Side-chain replacements in a nanobody against tautomerase PptA

The target, PptA from Gammaproteobacteria: MPHISIKHFPAELTQQERKDLSDVISSSIQSALQCSEDVISISMEEVAPESWTADVYQPEIAAKRQYLIKQPNY

The starting nanobody: EVQLVESGGGLVQPGRSLTLSCAASGFTVSTNWMGWYRQAPGKQRELVAAIFGGRTSYADSVKGRFTISRDNAKNSIYLQMNSLRPEDTALYYCAAFVPSEAPTFYWGQGTQVTVSS

Predicted starting complex, target first:
């Protein structure tokens, strides 16, 4: 039952670009967690840059550093 | 310290062009999200154009007329505004998101653009 939540600055991706991204992430999660593709969910959500610190950085990066498997340079 | 300094605003007739400039210091424009916002009288500030990495984006109201660009050698971004309309009248702001140990969103002081006959 893995759920991947992607939050990012606004960017226009084509349907094909979204599919390519979804396929790569799903495949990696299947290998790491040994789960079926059918139980994986992925969401992509735009976040305004002026809101990043309050809505993403503080609650999901700074407050949850012990859970990060990849660190940003900030 | 981070600074953003806009220039190039002015009074122009409808159908004419202007180029806005934003000189940045304290960070490198090539690696950071940057954008142009505008605020018309009585309205909320809105994002007009943005550049980040290899991608640009525009508000629907300016697509095809405005172009954002970056000059890394001058550490600056620009907004080329063509076919100006009275509804483009606003205070235009340069803005940047600068990731550091305290990731911060910065605003410039603004430059006025007035489109009037």
């Amino acid at each position: 039952m893995p759920h991947i939540s992607i939050k990012h600055f606004p960017a226009e991706l084509t349907q094909q670009e979204r599919k390519d991204l979804s396929d790569v992430i799903s495949s990696s999660i299947q290998s790491a967690l040994q789960c079926s593709e059918d139980v994986i969910s992925i969401s992509m959500e735009e976040v305004a840059p002026e809101s990043w610190t309050a809505d993403v950085y503080q609650p999901e990066i700074a407050a949850k550093r012990q859970y990060l498997i990849k660190q940003p340079n900030y | 310290e981070v600074q953003l300094v806009e220039s190039g605003g002015g009074l122009v007739q409808p159908g004419r062009s202007l180029t806005l400039s934003c000189a940045a210091s304290g960070f490198t424009v090539s690696t950071n999200w940057m954008g142009w916002y505008r605020q018309a009288p009585g309205k909320q500030r809105e994002l007009v154009a943005a550049i980040f990495g290899g991608r640009t984006s525009y508000a629907d109201s300016v697509k095809g007329r405005f172009t954002i660009s970056r000059d890394n050698a001058k550490n600056s971004i620009y907004l080329q505004m063509n076919s100006l309309r009275p509804e483009d009248t606003a205070l235009y702001y340069c803005a940047a998101f600068v990731p550091s140990e305290a990731p911060t969103f910065y605003w410039g002081q603004g430059t006025q653009v007035t489109v009037s006959s």

The site on PptA combines loop residues F9 to E12, Q58, N73 and Y74 with helical residues P49, E50, W52, T53 and Y57. It offers aromatic and proline rings for packing, alongside acidic side chains. The binder meets it with its three variable loops, CDR1 to CDR3, and with its framework, where Y37 hydrogen-bonds to target E50 and K63 forms a salt bridge with target E12.

Numbering is sequential along each chain and follows no antibody scheme. All structures and effects here are computed, and none has been confirmed by experiment. Each candidate is built on and compared with the current lead, initially the starting nanobody.

1. Problem: What does E to N at position 101, in CDR3, do? Solution: Affinity is expected to stay about the same, so the current lead stands. The backbone of E101 hydrogen-bonds to target Y57, whereas N101 has no lasting contact, which suggests that this bond contributes little.

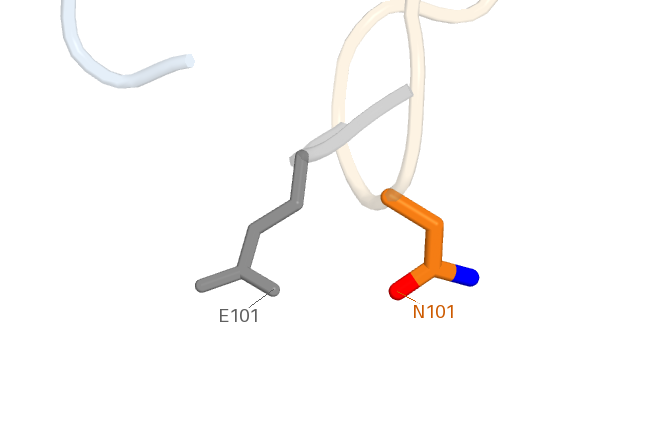
E to N at position 101, with the old side chain gray and the new one orange; target residues, blue in other close-ups, are too distant to appear. Dashes in these pictures mark polar contacts in a single prediction; the text goes by what most predictions agree on, which may be fewer bonds.

2. Problem: How does the binder fare with R to S at position 55 in CDR2, plus E to F at 101 and P to D at 103 in CDR3? Solution: The combination is expected to reduce affinity greatly and is dropped. In the current lead, R55 bonds to target E17 and the E12 backbone, while P103 rests against target Y57 and Y74. The candidate cannot be placed reliably on the target. A charge beside those rings may be costly, but no replacement is isolated.

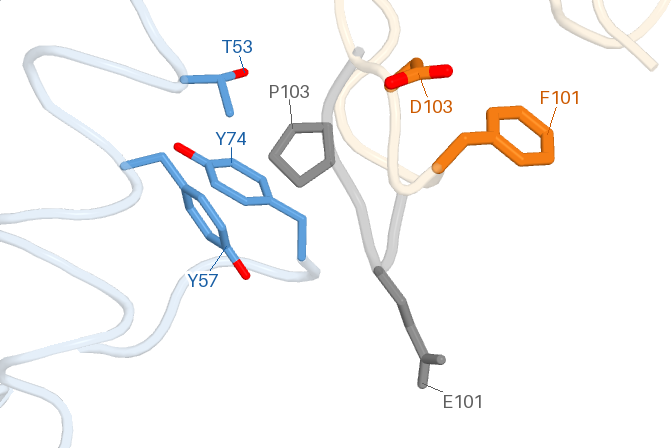
P to D at position 103 and E to F at 101, overlaid on the current lead's pose near target T53, Y57 and Y74.

3. Problem: What follows from W to I at position 33 in CDR1, with S to M at 100 and F to N at 105 in CDR3? Solution: Predicted affinity falls sharply, and nothing is kept. W33 lies against target F9 and P49, and F105 against target P49 and E50. Removing both aromatic side chains plausibly strips away that packing, although the new binding geometry is uncertain.

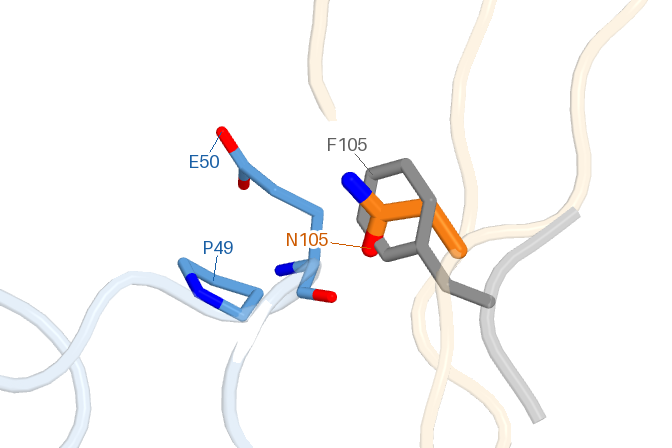
F to N at position 105, overlaid on the current lead's pose beside target P49 and E50.

4. Problem: What is the effect of F to Y at position 52, in CDR2? Solution: Little change in affinity is expected, and F52 stays. Either ring sits against target F9, and the added hydroxyl finds no evident partner.

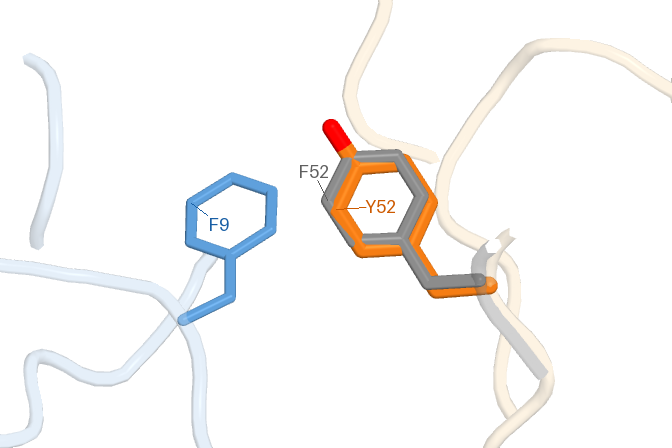
F to Y at position 52, beside target F9.

5. Problem: What happens when CDR3 takes S to T at position 100, P to G at 103 and F to N at 105? Solution: A large reduction in affinity is expected, so the current lead remains. The replacements remove the proline that meets target Y57 and Y74 and the ring that covers target P49 and E50. Glycine may also loosen the loop, though there is no dependable model of this complex.

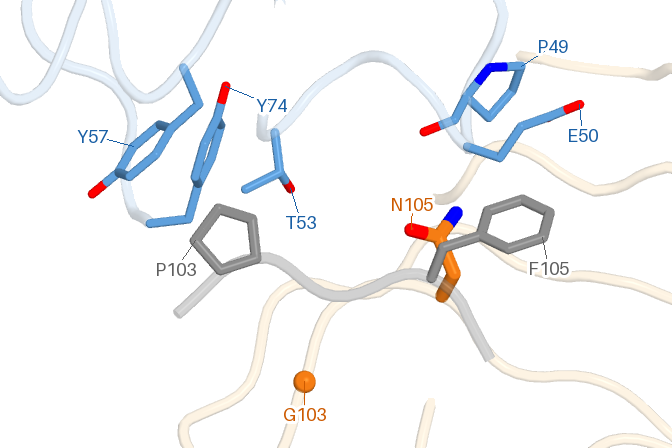
F to N at position 105 and P to G at 103, with target P49, E50, T53, Y57 and Y74.

6. Problem: What comes of F to V at position 97, P to M at 99 and F to H at 105, all in CDR3? Solution: Together they are expected to reduce affinity substantially and are set aside. F97 nestles against target F9 and W52, and P99 against target Y74. The new contacts are unknown, but valine may be too short at 97 and histidine too polar at 105.

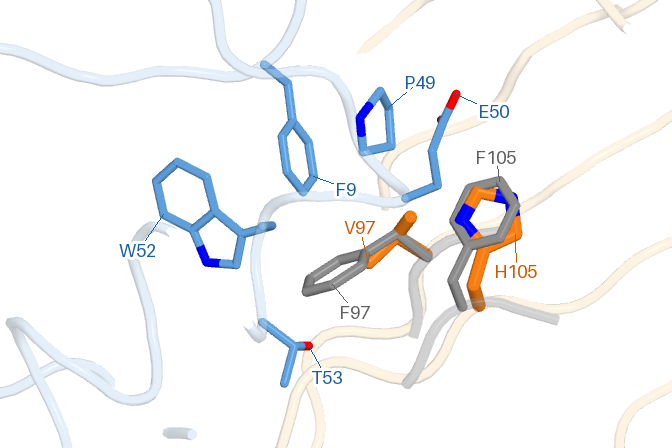
F to V at position 97 and F to H at 105, with target F9, P49, E50 and W52.

7. Problem: How do M to T at position 34 in CDR1, F to A at 52 in CDR2 and P to F at 103 in CDR3 act together? Solution: Modelled affinity is far lower, leaving the current lead in place. M34 has no stable target contact, whereas F52 meets target F9 and P103 adjoins target T53, Y57 and Y74. Phenylalanine might crowd the proline's niche, but the candidate's placement is too uncertain to tell.

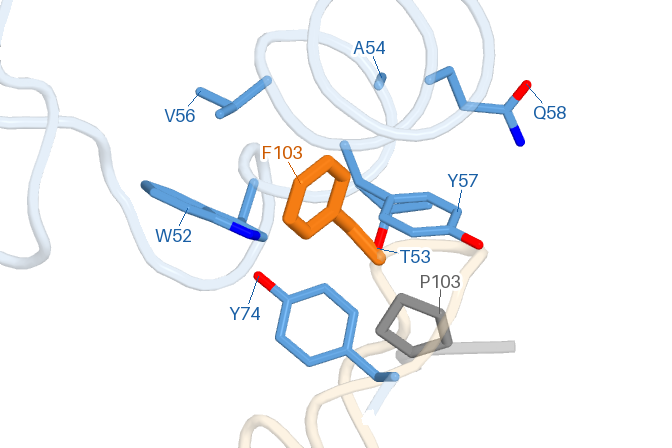
P to F at position 103, overlaid on the current lead's pose among target W52, T53, Y57, Q58 and Y74.

8. Problem: What does P to V at position 99, in CDR3, do? Solution: It is expected to leave affinity essentially unchanged and is not adopted. Both small nonpolar side chains lean on target Y74, so the proline ring seems unnecessary here.

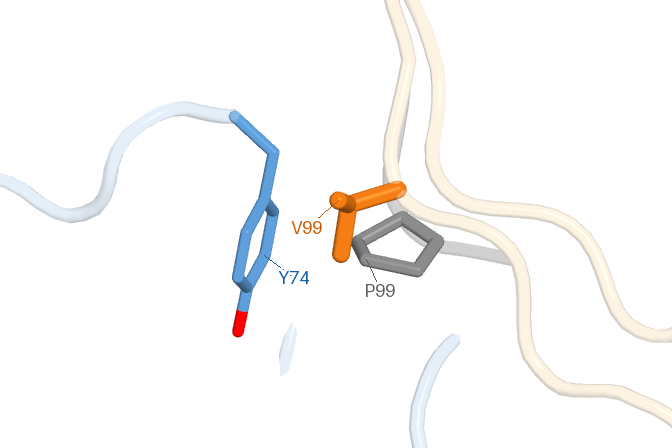
P to V at position 99, beside target Y74.

9. Problem: What does P to F at position 99 do? Solution: It is expected to enhance affinity, and this candidate becomes the current lead. F99 keeps the contact with target Y74 and also reaches target F9, a span that may explain its advantage over proline and valine. Elsewhere, binder L47 settles against target P10, binder F52 largely withdraws from target F9, and binder D60 comes near the like-charged target E12.

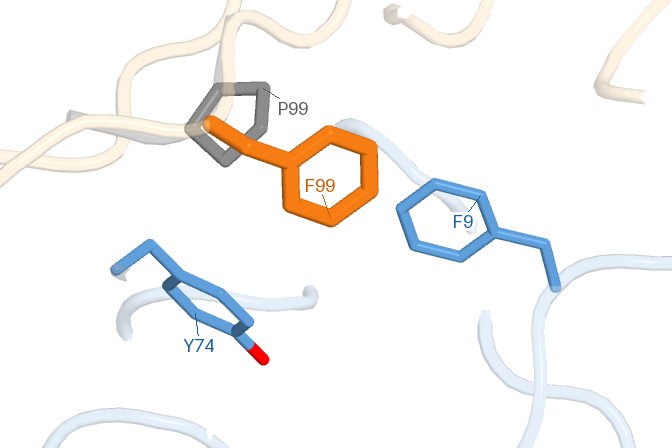
P to F at position 99, with target F9 and Y74.

10. Problem: How does CDR3 respond to F to L at position 97, S to F at 100 and F to R at 105? Solution: Affinity is expected to drop steeply, and the set is discarded. In the current lead, F97 touches target F9, P49 and W52, while S100 only grazes target Y74. Arginine at 105 could in principle pair with target E50, but no trustworthy arrangement emerges, perhaps because aromatic packing is lost.

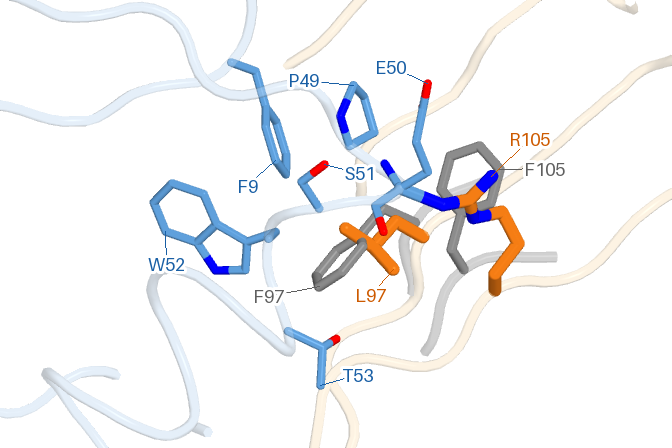
F to L at position 97 and F to R at 105, with target F9, P49, E50 and W52.

11. Problem: What results from R to N at position 55 in CDR2, with F to I at 97 and F to Y at 105 in CDR3? Solution: These are expected to reduce affinity greatly, so none is retained. The charge that pairs with target E17 disappears, as does the flat ring against target F9, P49 and W52. With the binder's orientation unresolved, their effects cannot be separated from that of the hydroxyl at 105.

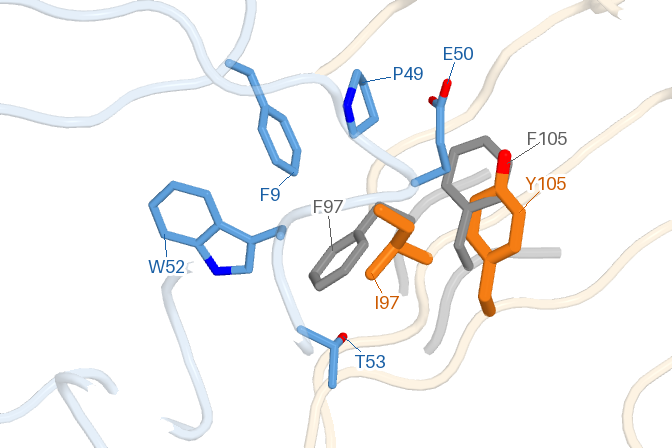
F to I at position 97 and F to Y at 105, with target F9, P49, E50 and W52.

12. Problem: What about F to L at position 97, S to F at 100 and F to Y at 105? Solution: Much weaker binding is predicted, and the current lead holds. This differs from candidate 10 only at 105, and it too lacks a convincing fit. An aromatic ring to face target P49 and E50 is apparently not enough in this combination.

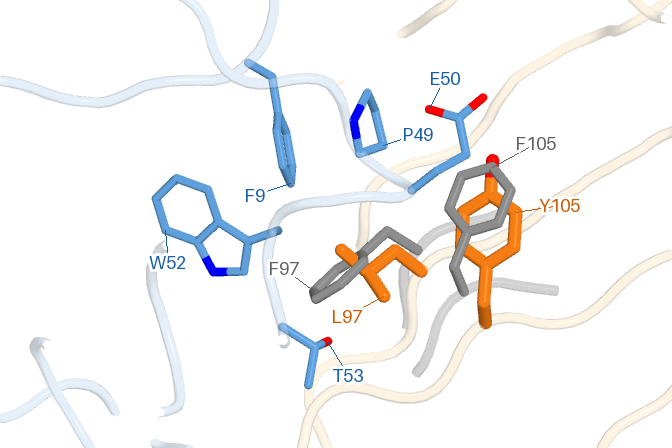
F to L at position 97 and F to Y at 105, with target F9, P49, E50 and W52.

13. Problem: What is the effect of W to F at position 33 in CDR1, with F to W at 52 and R to I at 55 in CDR2? Solution: Expected affinity is about level, and the current lead is unchanged. F33 preserves the packing against target F9 and P49. Where F52 only brushes target F9, binder W52 covers F9 and P10 and hydrogen-bonds to the P10 backbone. I55 trades arginine's bonds to target E12 and E17 for contact with A11, and binder D60 no longer sits close to target E12. Gains and losses may cancel.

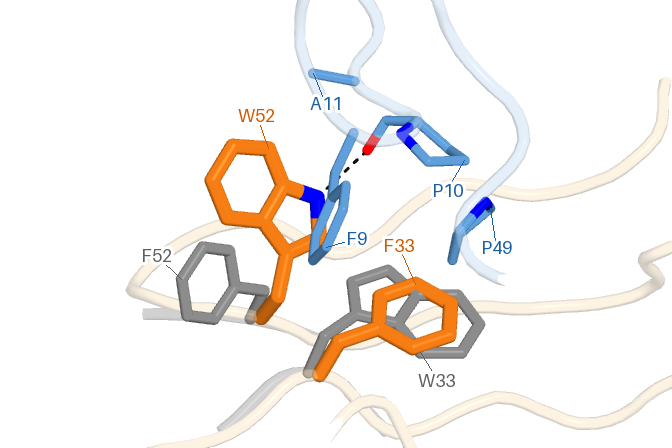
W to F at position 33 and F to W at 52, with target F9, P10, A11 and P49.

14. Problem: What follows from T to S at position 28 in CDR1, with S to A at 100 and A to P at 102 in CDR3? Solution: No appreciable shift in affinity is predicted, and these are not carried forward. Before and after, positions 28 and 102 make no persistent contact, and position 100 merely skims target Y74.

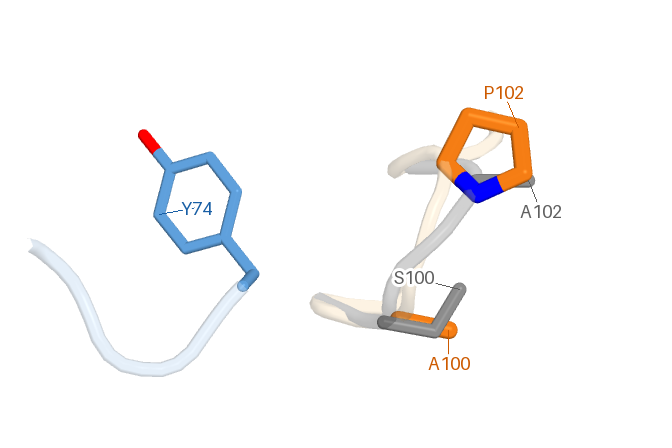
S to A at position 100 and A to P at 102, near target Y74.

15. Problem: What follows from R to G at position 55 in CDR2, with E to R at 101 and A to P at 102 in CDR3? Solution: The set is expected to enhance affinity and joins F99 in the current lead. E101 scarcely reaches target Y57, whereas R101 lies along target Y74 and hydrogen-bonds to the N73 backbone. P102 gains packing against target Y57, absent in candidate 14, so its role seems to depend on context. These gains apparently outweigh losing R55's bonds to target E12 and E17 and F99's contact with target F9, though no single replacement can take the credit.

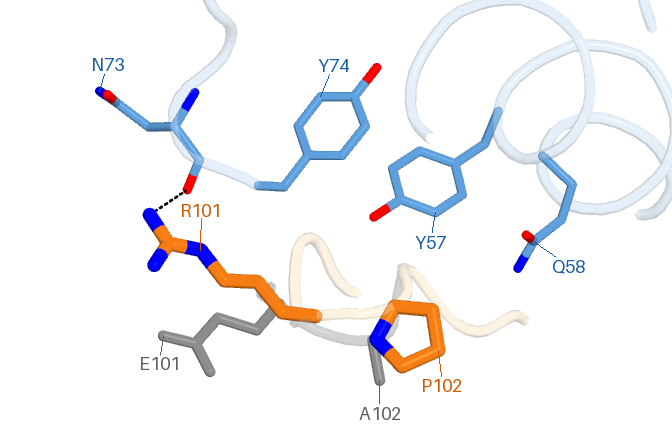
E to R at position 101 and A to P at 102, with target Y57, Q58, N73 and Y74.

16. Problem: What does S to Y at position 57, in the binder's CDR2, do? Solution: Enhanced affinity is expected, and the replacement is kept. Serine makes only glancing contact with target P10, while tyrosine spreads over P10 and A11. Its broad ring probably covers nonpolar surface beyond serine's reach.

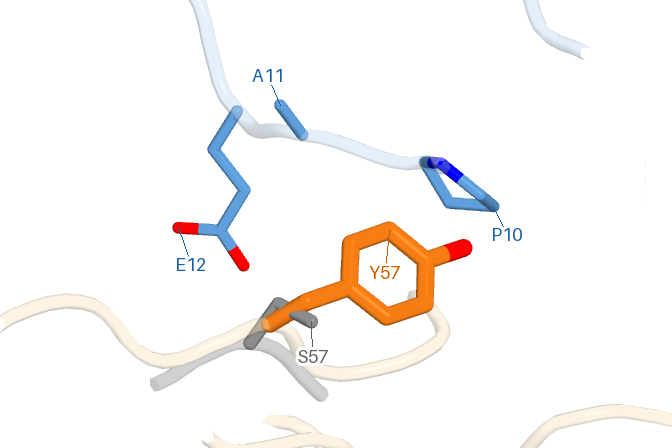
S to Y at binder position 57, with target P10, A11 and E12.

Candidate 16 is the best design overall, with predicted affinity far above that of the start: EVQLVESGGGLVQPGRSLTLSCAASGFTVSTNWMGWYRQAPGKQRELVAAIFGGGTYYADSVKGRFTISRDNAKNSIYLQMNSLRPEDTALYYCAAFVFSRPPTFYWGQGTQVTVSS

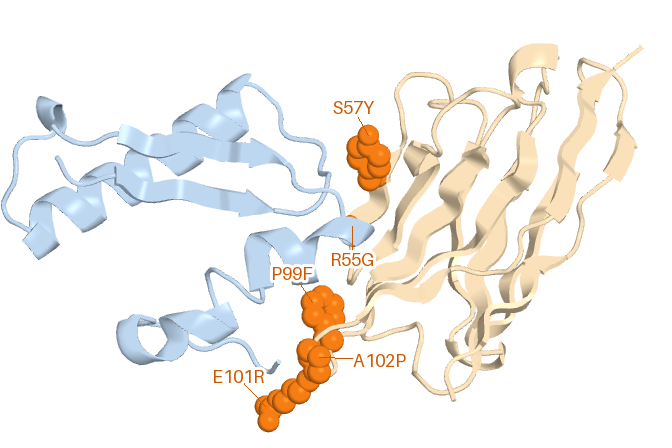
The final complex, with the target pale blue, the binder pale orange and the changes at positions 55, 57, 99, 101 and 102 as orange spheres.

The predictions favor a binder that lays rings against this target's aromatic residues and prolines. Binder W33, F97 and F105 cover the patch formed by target F9, P49, E50 and W52, while binder Y57 covers target P10 and A11. Around target Y57 and Y74, the preference is for phenylalanine at 99, a compact proline at 103, and R101 with P102, a pair tested only alongside G55. Framework Y37 and K63 supply polar partners for target E50 and E12, although neither is varied.

The predictions argue against combinations that replace P103 or F105, including those that also put an aliphatic residue at 97. Every large predicted loss involves such a set, so individual blame remains uncertain. They are more tolerant of other aromatic side chains at binder positions 33 and 52, and of losing the salt bridge at 55 when new contacts form elsewhere.